Engineer: The target is a lipocalin family protein from Longimicrobium sp., possibly just one domain of it: MLRGRFLIAMLIALAATLAGCGDPAGSDGITGEYTLRTVNGTAVPATLDPMTSIQAGSLELRRGGRFSFTIESSVPGSGPIPDRRVTTEEGTYTSSGSTISLFYEDVDANAVPVTGVVSGNTLTLAMPFGGAWVFVR

The starting design is a 90-residue minibinder: LNIKFDSKAFWKIIFENKIKTRKEMEEYFKKNEDELDKQLENFVEQNGDEFEKEYGDILSDEELEELIEKVFKQYLRFFMIIRLGKDDEQ

The predicted pose of the binder on its target:
């Protein structure tokens, strides 16, 4: 998939550039709560691996450059019913043009940011596990 | 960039060591650095050619190795937050 690889490579390169010269985010044009719609092109609930599915998610971009990222997942439990897990991660973000970079608060300042692209009401993150996570506000 | 991550290996570690929380898994790897190094080596073996293809003309060998390690840590962190939760069980 040349188009998908090209976009991911561009986002990573732009994130590195933004980290070097990034301006604080918090643009009023992109703030708000975005709801997860698809993971790797599959509408939630979406399977990441045979034991893990993503049930729901949200990304809140706040004025002042802070974000909150919430994921609800389904994983193996002790009984026949899978466990539901909800976690919320926090941090700061920067933006430049349509590109956004997320920096989780609990990681090393030199860690690779999570990068994405905002287009209108759609926010697409290049997430771990090989794919695009698409959010809509 | 199509990154491969061996989730089965980390699930095996979780089950065999009865790991329930992210803190427990982080402590496991602090005590078992050899196992973490092995998983990084596997990650490099699975993905190194793709990283070289995308970044080999831009990054030195040392910069590329640092990038691969940073991406591995990002994937492992995300694996843990999805499956173990942050600060949710004792």
């Amino acid at each position: 998939m040349l188009r998908g690889r090209f976009l991911i490579a561009m986002l990573i390169a732009l994130a590195a550039t933004l980290a070097g010269c990034g301006d604080p985010a918090g643009s009023d044009g992109i703030t708000g709560e975005y709801t997860l719609r698809t993971v790797n092109g599959t509408a939630v609930p979406a399977t990441l691996d045979p034991m893990t599915s993503i049930q729901a998610g949200s990304l809140e971009l706040r004025r002042g450059g802070r974000f909150s990222f919430t994921i609800e997942s389904s994983v193996p439990g002790s009984g026949p019913i899978p466990d539901r897990r909800v976690t919320t991660e926090e941090g700061t973000y920067t933006s430049s043009g349509s590109t956004i970079s997320l920096f989780y608060e609990d990681v090393d300042a030199n860690a690779v940011p999570v990068t994405g692209v905002v287009s209108g009401n759609t926010l697409t993150l290049a997430m771990p596990f090989g794919g695009a996570w698409v959010f809509v506000r | 960039l199509n990154i491969k991550f061996d989730s089965k290996a980390f699930w095996k570690i979780i089950f065999e060591n009865k790991i329930k929380t992210r803190k427990e898994m982080e402590e496991y790897f602090k005590k078992n650095e050899d196992e973490l190094d092995k998983q990084l080596e596997n990650f490099v073996e699975q993905n190194g050619d793709e990283f070289e293809k995308e970044y080999g003309d831009i990054l030195s060998d040392e910069e590329l190795e640092e990038l691969i390690e940073k991406v591995f840590k990002q994937y492992l962190r995300f694996f843990m937050i999805i499956r173990l939760g942050k600060d949710d069980e004792q």

How does it sit?

Analyst: Mostly through helix 4. Its Phe78 nestles among the target's Phe69, Ile71, Met127, Pro128, Phe129 and Trp133, while its Arg77 and Arg83 pair with acidic target residues. From helix 1, Trp11 and Phe15 rest against the target's Met51. All structures and binding effects here are computed, so they may be mistaken.

Engineer: The first candidate combines W11M and K70R. Trp11 touches the target's Met51, Val75 and Pro76, while Lys70 lies against target Val112 and hydrogen-bonds to the Asn110 backbone. Do they make a better binder?

Analyst: No, a far worse one is predicted. Met11 only grazes Met51, Arg70 just leans on Asn110, and the binder shifts, taking its Phe15 off Met51. Losing the broad indole probably loosens helix 1, though either mutation could be responsible.

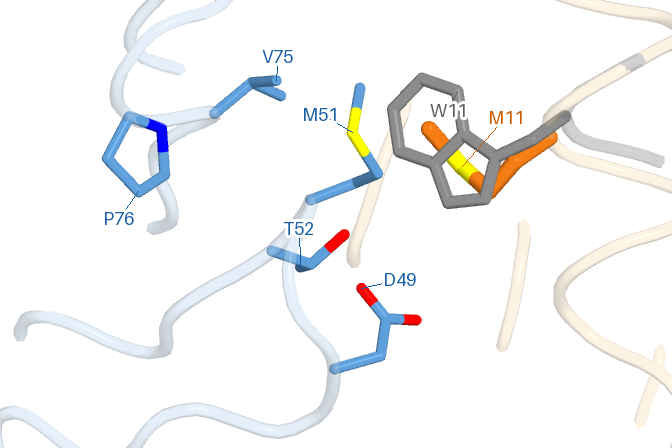
W11M near the target's Met51, Val75 and Pro76, with the old side chain gray, the new one orange and target residues blue. Each close-up shows one of several predicted models, with close polar atoms joined by dashes; a bond that most other predictions lack is treated as absent in the text.

Engineer: Next are S7N and Y75Q. Ser7 hardly reaches the target's Asp49 and Phe129, and Tyr75 rests on its Pro128 and Phe129. What is the binding consequence?

Analyst: Essentially unaltered binding is predicted. Asn7 hydrogen-bonds to Asp49, and Gln75 keeps the packing and bonds to the Pro128 backbone. The binder moves and its Phe5 leaves Phe129, so gains may offset losses. The starting design remains the working design.

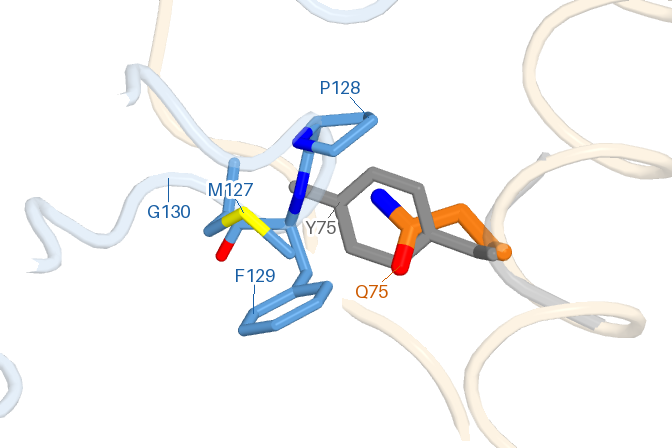
Y75Q beside the target's Pro128 and Phe129.

Engineer: Take R77L with I82L. Arg77 forms salt bridges with the target's Glu89 and Asp106 and touches its Tyr104 and Val107. Ile82 meets target Leu48, Ile54 and the Ser73 backbone. Improvement or regression?

Analyst: Neither; it is predicted to perform on par and isn't kept. Leu77 has no stable contact, while Leu82 holds Leu48 and Ser73 and trades Ile54 for the target's Ile71 and Trp133. Those salt bridges may be worth little, unless Leu82 compensates.

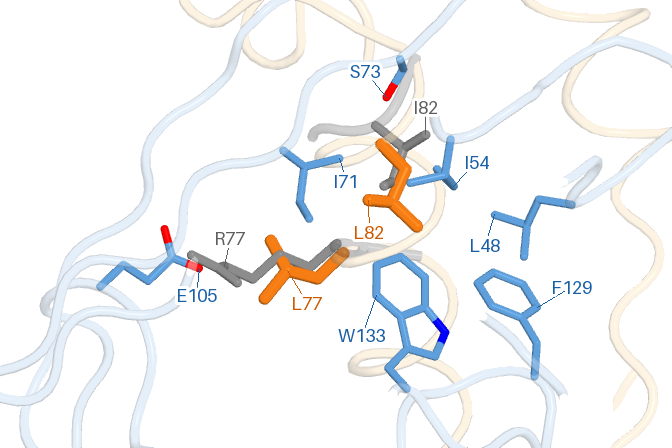
I82L and R77L, with the target's Leu48, Ile54, Ile71 and Trp133.

Engineer: R77H changes the same salt-bridging arginine, alongside G85K at a loop glycine that skims the target's Arg85. Does that make a better binder?

Analyst: Yes, the predictions say it does, and this becomes the working design. His77 touches only target Val107, and Lys85 still just skims Arg85. The binder shifts, its Phe78 exchanging the target's Ile71 and Trp133 for Tyr104 and Val114. The previous candidate makes that exchange too, so the contacts don't explain the gain.

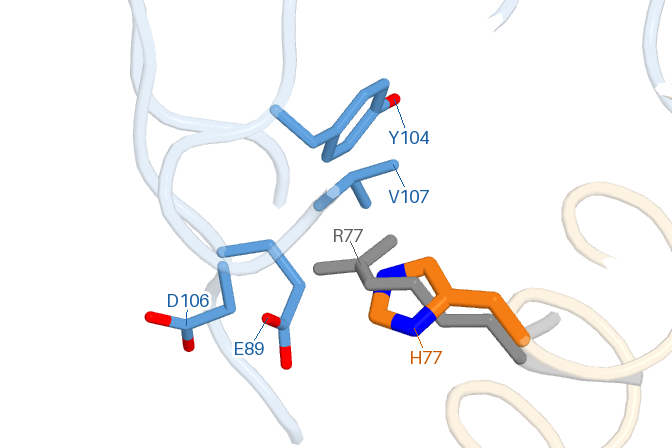
R77H among the target's Glu89, Tyr104, Asp106 and Val107.

Engineer: Now F79S and I81T. Phe79 rests on the target's Phe129, and Ile81 on its Glu89. Summarise the effect on binding.

Analyst: Reduced binding is predicted. Ser79 still meets Phe129, and Thr81 hydrogen-bonds to the target's Glu89 and Thr87. But the pose changes, and the binder's His77, Phe78 and Ile82 lose target Val107, Val114 and Leu48 respectively. The added polar bonds apparently don't repay the lost hydrophobic packing.

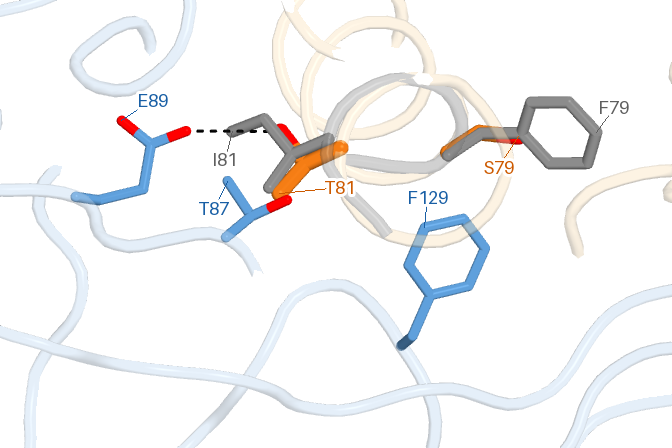
I81T and F79S near the target's Thr87, Glu89 and Phe129, with the old binder laid onto the new pose.

Engineer: Consider Y75A with H77F. Tyr75 lies on the target's Pro128 and Phe129, bonding to the latter's backbone, and His77 touches only its Val107. Is this an advance or a setback?

Analyst: A predicted advance, and both mutations enter the working design. Phe77 spreads across the target's Glu89, Tyr104, Asp106 and Val107. Ala75 keeps both packing partners, and as the binder resettles its Ile3 joins them, though its Phe79 leaves Phe129. The larger nonpolar ring at 77 may help, but this candidate can't divide the credit.

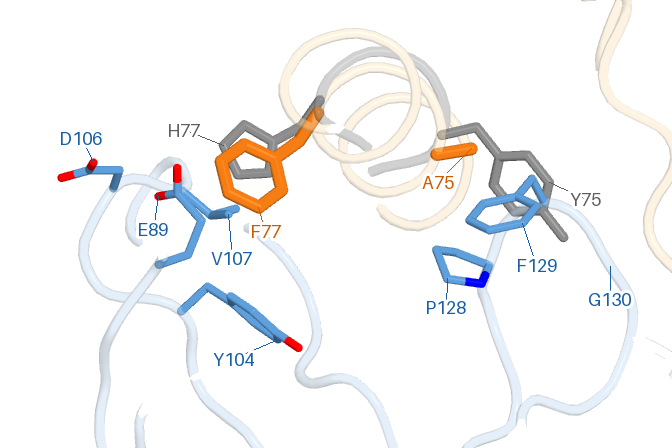
H77F and Y75A, with the target's Glu89, Tyr104, Asp106, Val107, Pro128 and Phe129.

Engineer: F77H alone restores histidine in place of the ring covering those four target residues. Does it make a better binder?

Analyst: No, a worse one is expected. His77 reaches only Val107, the pose shifts, and the binder's Phe78 loses target Phe69. This isolates position 77: phenylalanine beats histidine here, probably by covering more surface.

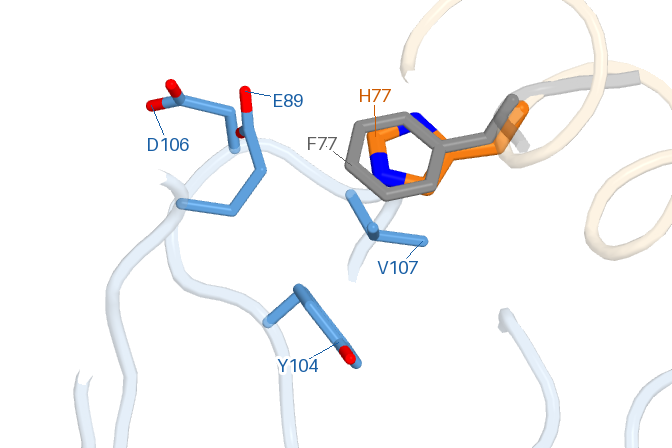
F77H opposite the target's Glu89, Tyr104, Asp106 and Val107.

Engineer: Then R83Y. Arg83 forms a salt bridge with the target's Asp49, hydrogen-bonds to its Thr52, touches its Val75 and makes a backbone bond with its Arg85. What follows for binding?

Analyst: It is predicted to weaken. Tyr83 hydrogen-bonds to Asp49 and Thr52 but has no charge to offer. The binder shifts, and its Ser7 and Trp11 lose their own contacts with Asp49. Arginine seems to anchor a small network around that carboxylate.

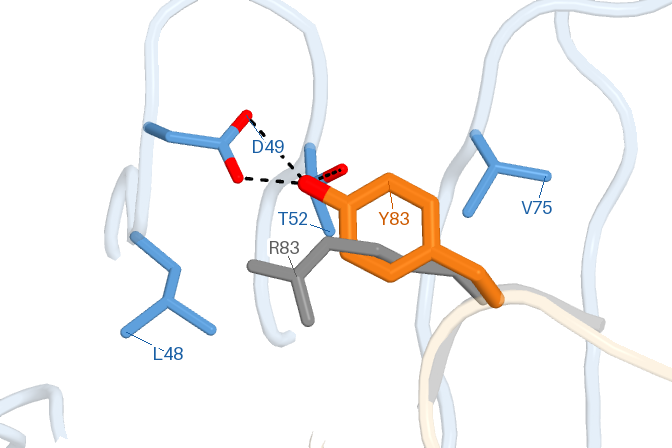
R83Y beside the target's Asp49, Thr52 and Val75.

Engineer: L1V comes with Q74N. Leu1 has no stable target contact, while Gln74 touches the target's Val112 and Pro128 and bonds to the Val112 backbone. Improvement or regression?

Analyst: Neither; the two designs are predicted to be level. Val1 stays uninvolved, and Asn74 keeps the hydrogen bond and Pro128. The shorter amide appears to do much the same job.

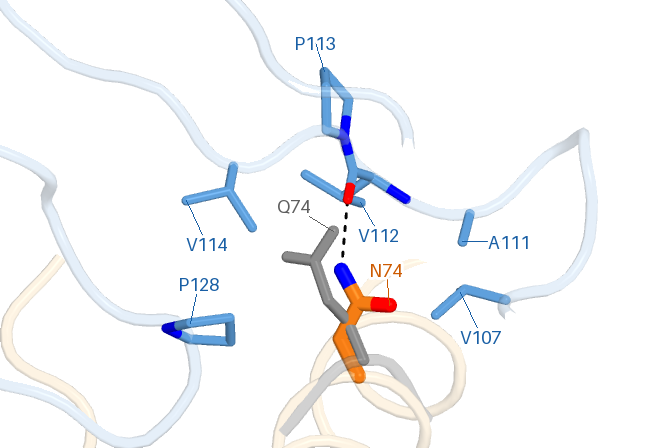
Q74N near the target's Val112 and Pro128.

Engineer: What about L1I and L67M? Leu1 sits clear of the target, and Leu67 only brushes its Val112. Do they make a better binder?

Analyst: No, the predicted binding is about the same. The pose moves, but Ile1 finds no lasting partner and Met67 merely brushes target Leu14. Both positions seem too peripheral for these conservative swaps to matter.

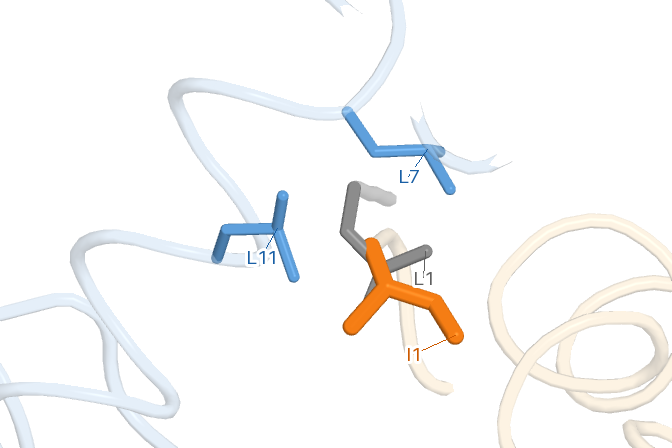
L1I, with the target's Leu7 and Leu11.

Engineer: R83H replaces the arginine that pairs with the target's Asp49 and contacts its Thr52 and Val75. What is the binding consequence?

Analyst: Reduced binding, as modelled. His83 hydrogen-bonds to Asp49 and Thr52, but the salt bridge disappears, and the binder's Ser7 and Trp11 again let go of Asp49. Histidine is shorter and mostly neutral, which supports the idea that this site needs a positive charge.

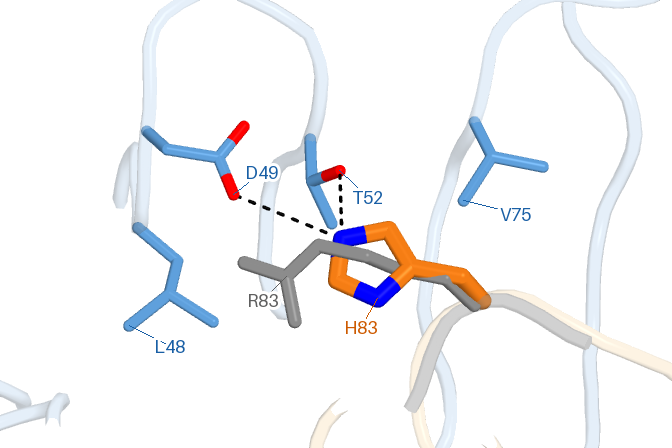
R83H beside the target's Asp49, Thr52 and Val75.

Engineer: Q74A removes the amide that bonds to the target's Val112 backbone and lies against its Pro128. Is that a gain or a loss?

Analyst: A predicted gain, and it joins the working design. Ala74 touches only Pro128, but the binder's Lys70 now meets target Ala111 and bonds backbone to backbone with Val112, which the binder's Val71 also touches. A small side chain probably lets helix 4 settle against that loop, as neither amide does.

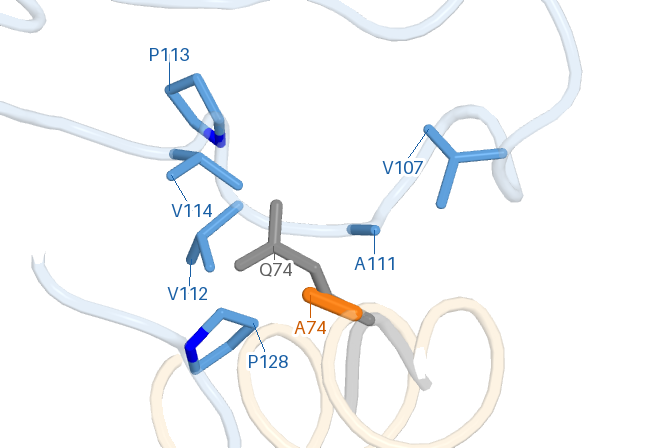
Q74A near the target's Ala111, Val112 and Pro128.

Engineer: Next, A74Q with K85D. Ala74 touches the target's Pro128, and Lys85 sits against the like-charged target Arg85. Does this pair make a better binder?

Analyst: No, the prediction is a worse one. Asp85 forms a salt bridge with Arg85 and Gln74 regains its hydrogen bond, but the contacts just gained by the binder's Lys70 and Val71 vanish. The returning glutamine is the likely cause, leaving the aspartate's own effect unknown.

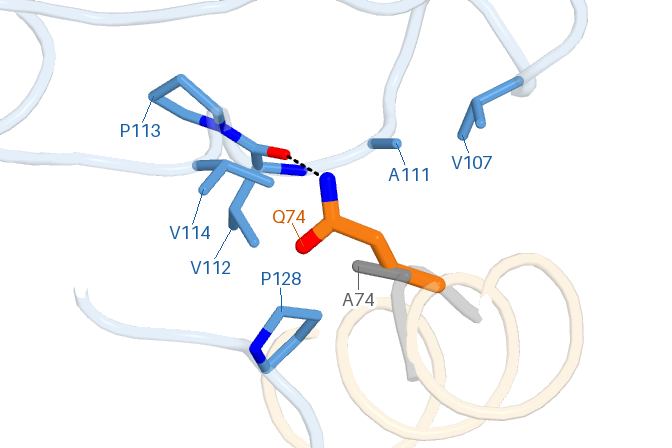
A74Q near the target's Ala111, Val112 and Pro128.

Engineer: E89D shortens the binder's own Glu89, a loop residue with no stable target contact in the working design. How does binding respond?

Analyst: No real change is predicted. Asp89 finds no steady partner either, as might be expected for a similar acid at the tail of the chain.

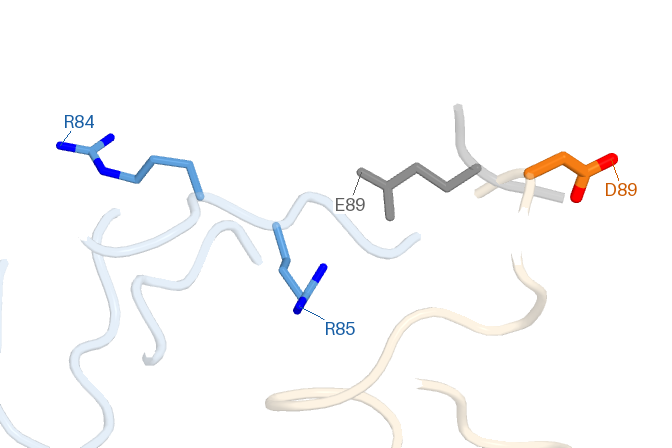
E89D in the binder, with the target's Arg84 and Arg85.

Engineer: Now K70R with F77H. Lys70 contacts the target's Asn110, Ala111 and Val112 backbone, and Phe77 covers its Glu89, Tyr104, Asp106 and Val107. Improvement or regression?

Analyst: A large predicted regression. Arg70 keeps the backbone bond and adds one to Asn110 but leaves Ala111, while His77 retains only Tyr104 and Val107. The binder's Phe78 also loses target Phe69. F77H is already unfavorable alone, and the bulkier arginine may add to the damage, though it is never seen in isolation.

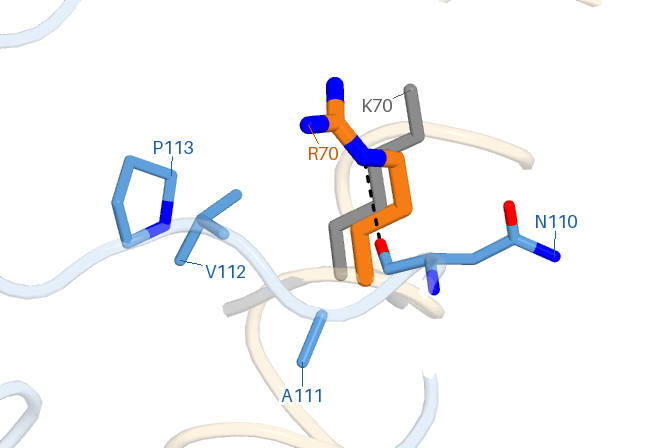
K70R along the target's Asn110, Ala111 and Val112.

Engineer: Take K73L and R83Y. Lys73 forms a salt bridge with the target's Asp108 and touches its Asn110 and Ala111, while Arg83 pairs with its Asp49. Is this a better binder?

Analyst: No, it is predicted to be far worse. Leu73 still touches Asp108 and Ala111, and Tyr83 hydrogen-bonds to Asp49 and Thr52, but both salt bridges are gone and the pose shifts. Leaving two carboxylates without their charged partners is a plausible cause, though Leu73's share is uncertain.

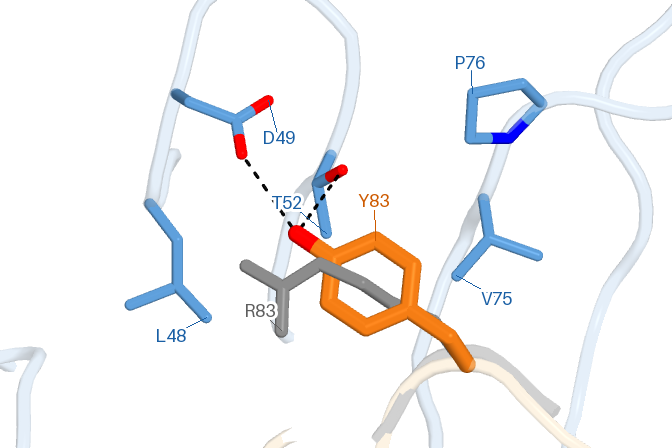
R83Y with the target's Asp49, Thr52, Val75 and Pro76.

Engineer: E52K also comes paired with R83Y. Glu52, in helix 3, has no stable target contact, and Arg83 holds the target's Asp49 and Thr52. Summarise the effect on binding.

Analyst: Sharply reduced binding is predicted. Lys52 stays out of contact, while Tyr83 hydrogen-bonds to Asp49 but no longer to Thr52. The salt bridge is lost, as are the contacts of the binder's Ser7 and Trp11 with Asp49. The contacts don't clearly explain why the drop exceeds that for R83Y alone.

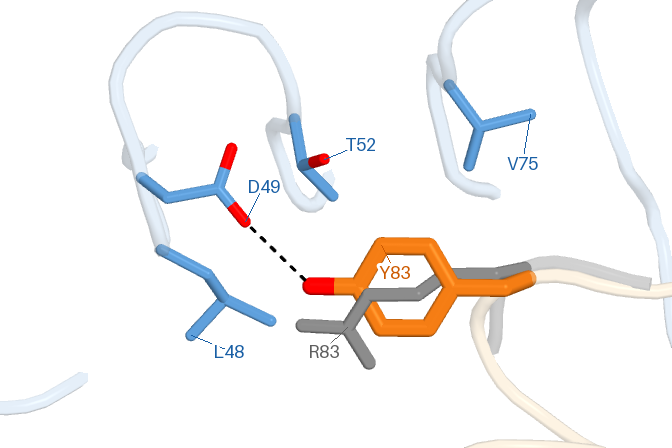
R83Y near the target's Leu48, Asp49, Thr52 and Val75.

Engineer: Which design comes out best overall?

Analyst: The one carrying Q74A, Y75A, R77F and G85K, which has a confidently modelled interface and is predicted to bind far better than the start: LNIKFDSKAFWKIIFENKIKTRKEMEEYFKKNEDELDKQLENFVEQNGDEFEKEYGDILSDEELEELIEKVFKAALFFFMIIRLKKDDEQ

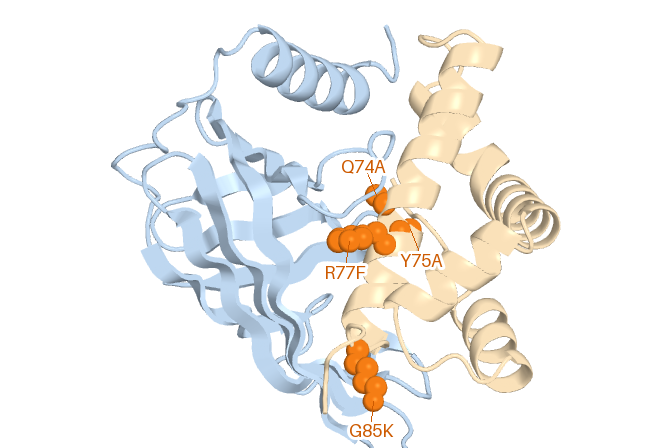
The final complex, with the target pale blue, the binder pale orange and side chains that differ from the start as orange spheres.

Engineer: So what does this target want from a binder?

Analyst: The predictions favor a helix with a hydrophobic middle and positive charges on either side. Phe77 suits the patch around target Tyr104 and Val107 better than histidine does. Phe78, never mutated, sits among the target's Phe69, Met127 and Phe129, with Ile82 nearby against target Leu48. Alanine is favored at 74, apparently allowing a close approach to target Val112, and is sufficient at 75.

Arg83 facing target Asp49 is the clearest charge preference, since every replacement lowers predicted binding. Trp11, Lys70 and Lys73 look worth keeping, though the evidence comes only from paired mutations, and Lys85 has no demonstrated benefit of its own.

The predictions argue against neutral rings at 83, amides at 74, and making 79 and 81 polar together. An extra hydrogen bond or salt bridge appears to be a poor trade here when it costs close packing.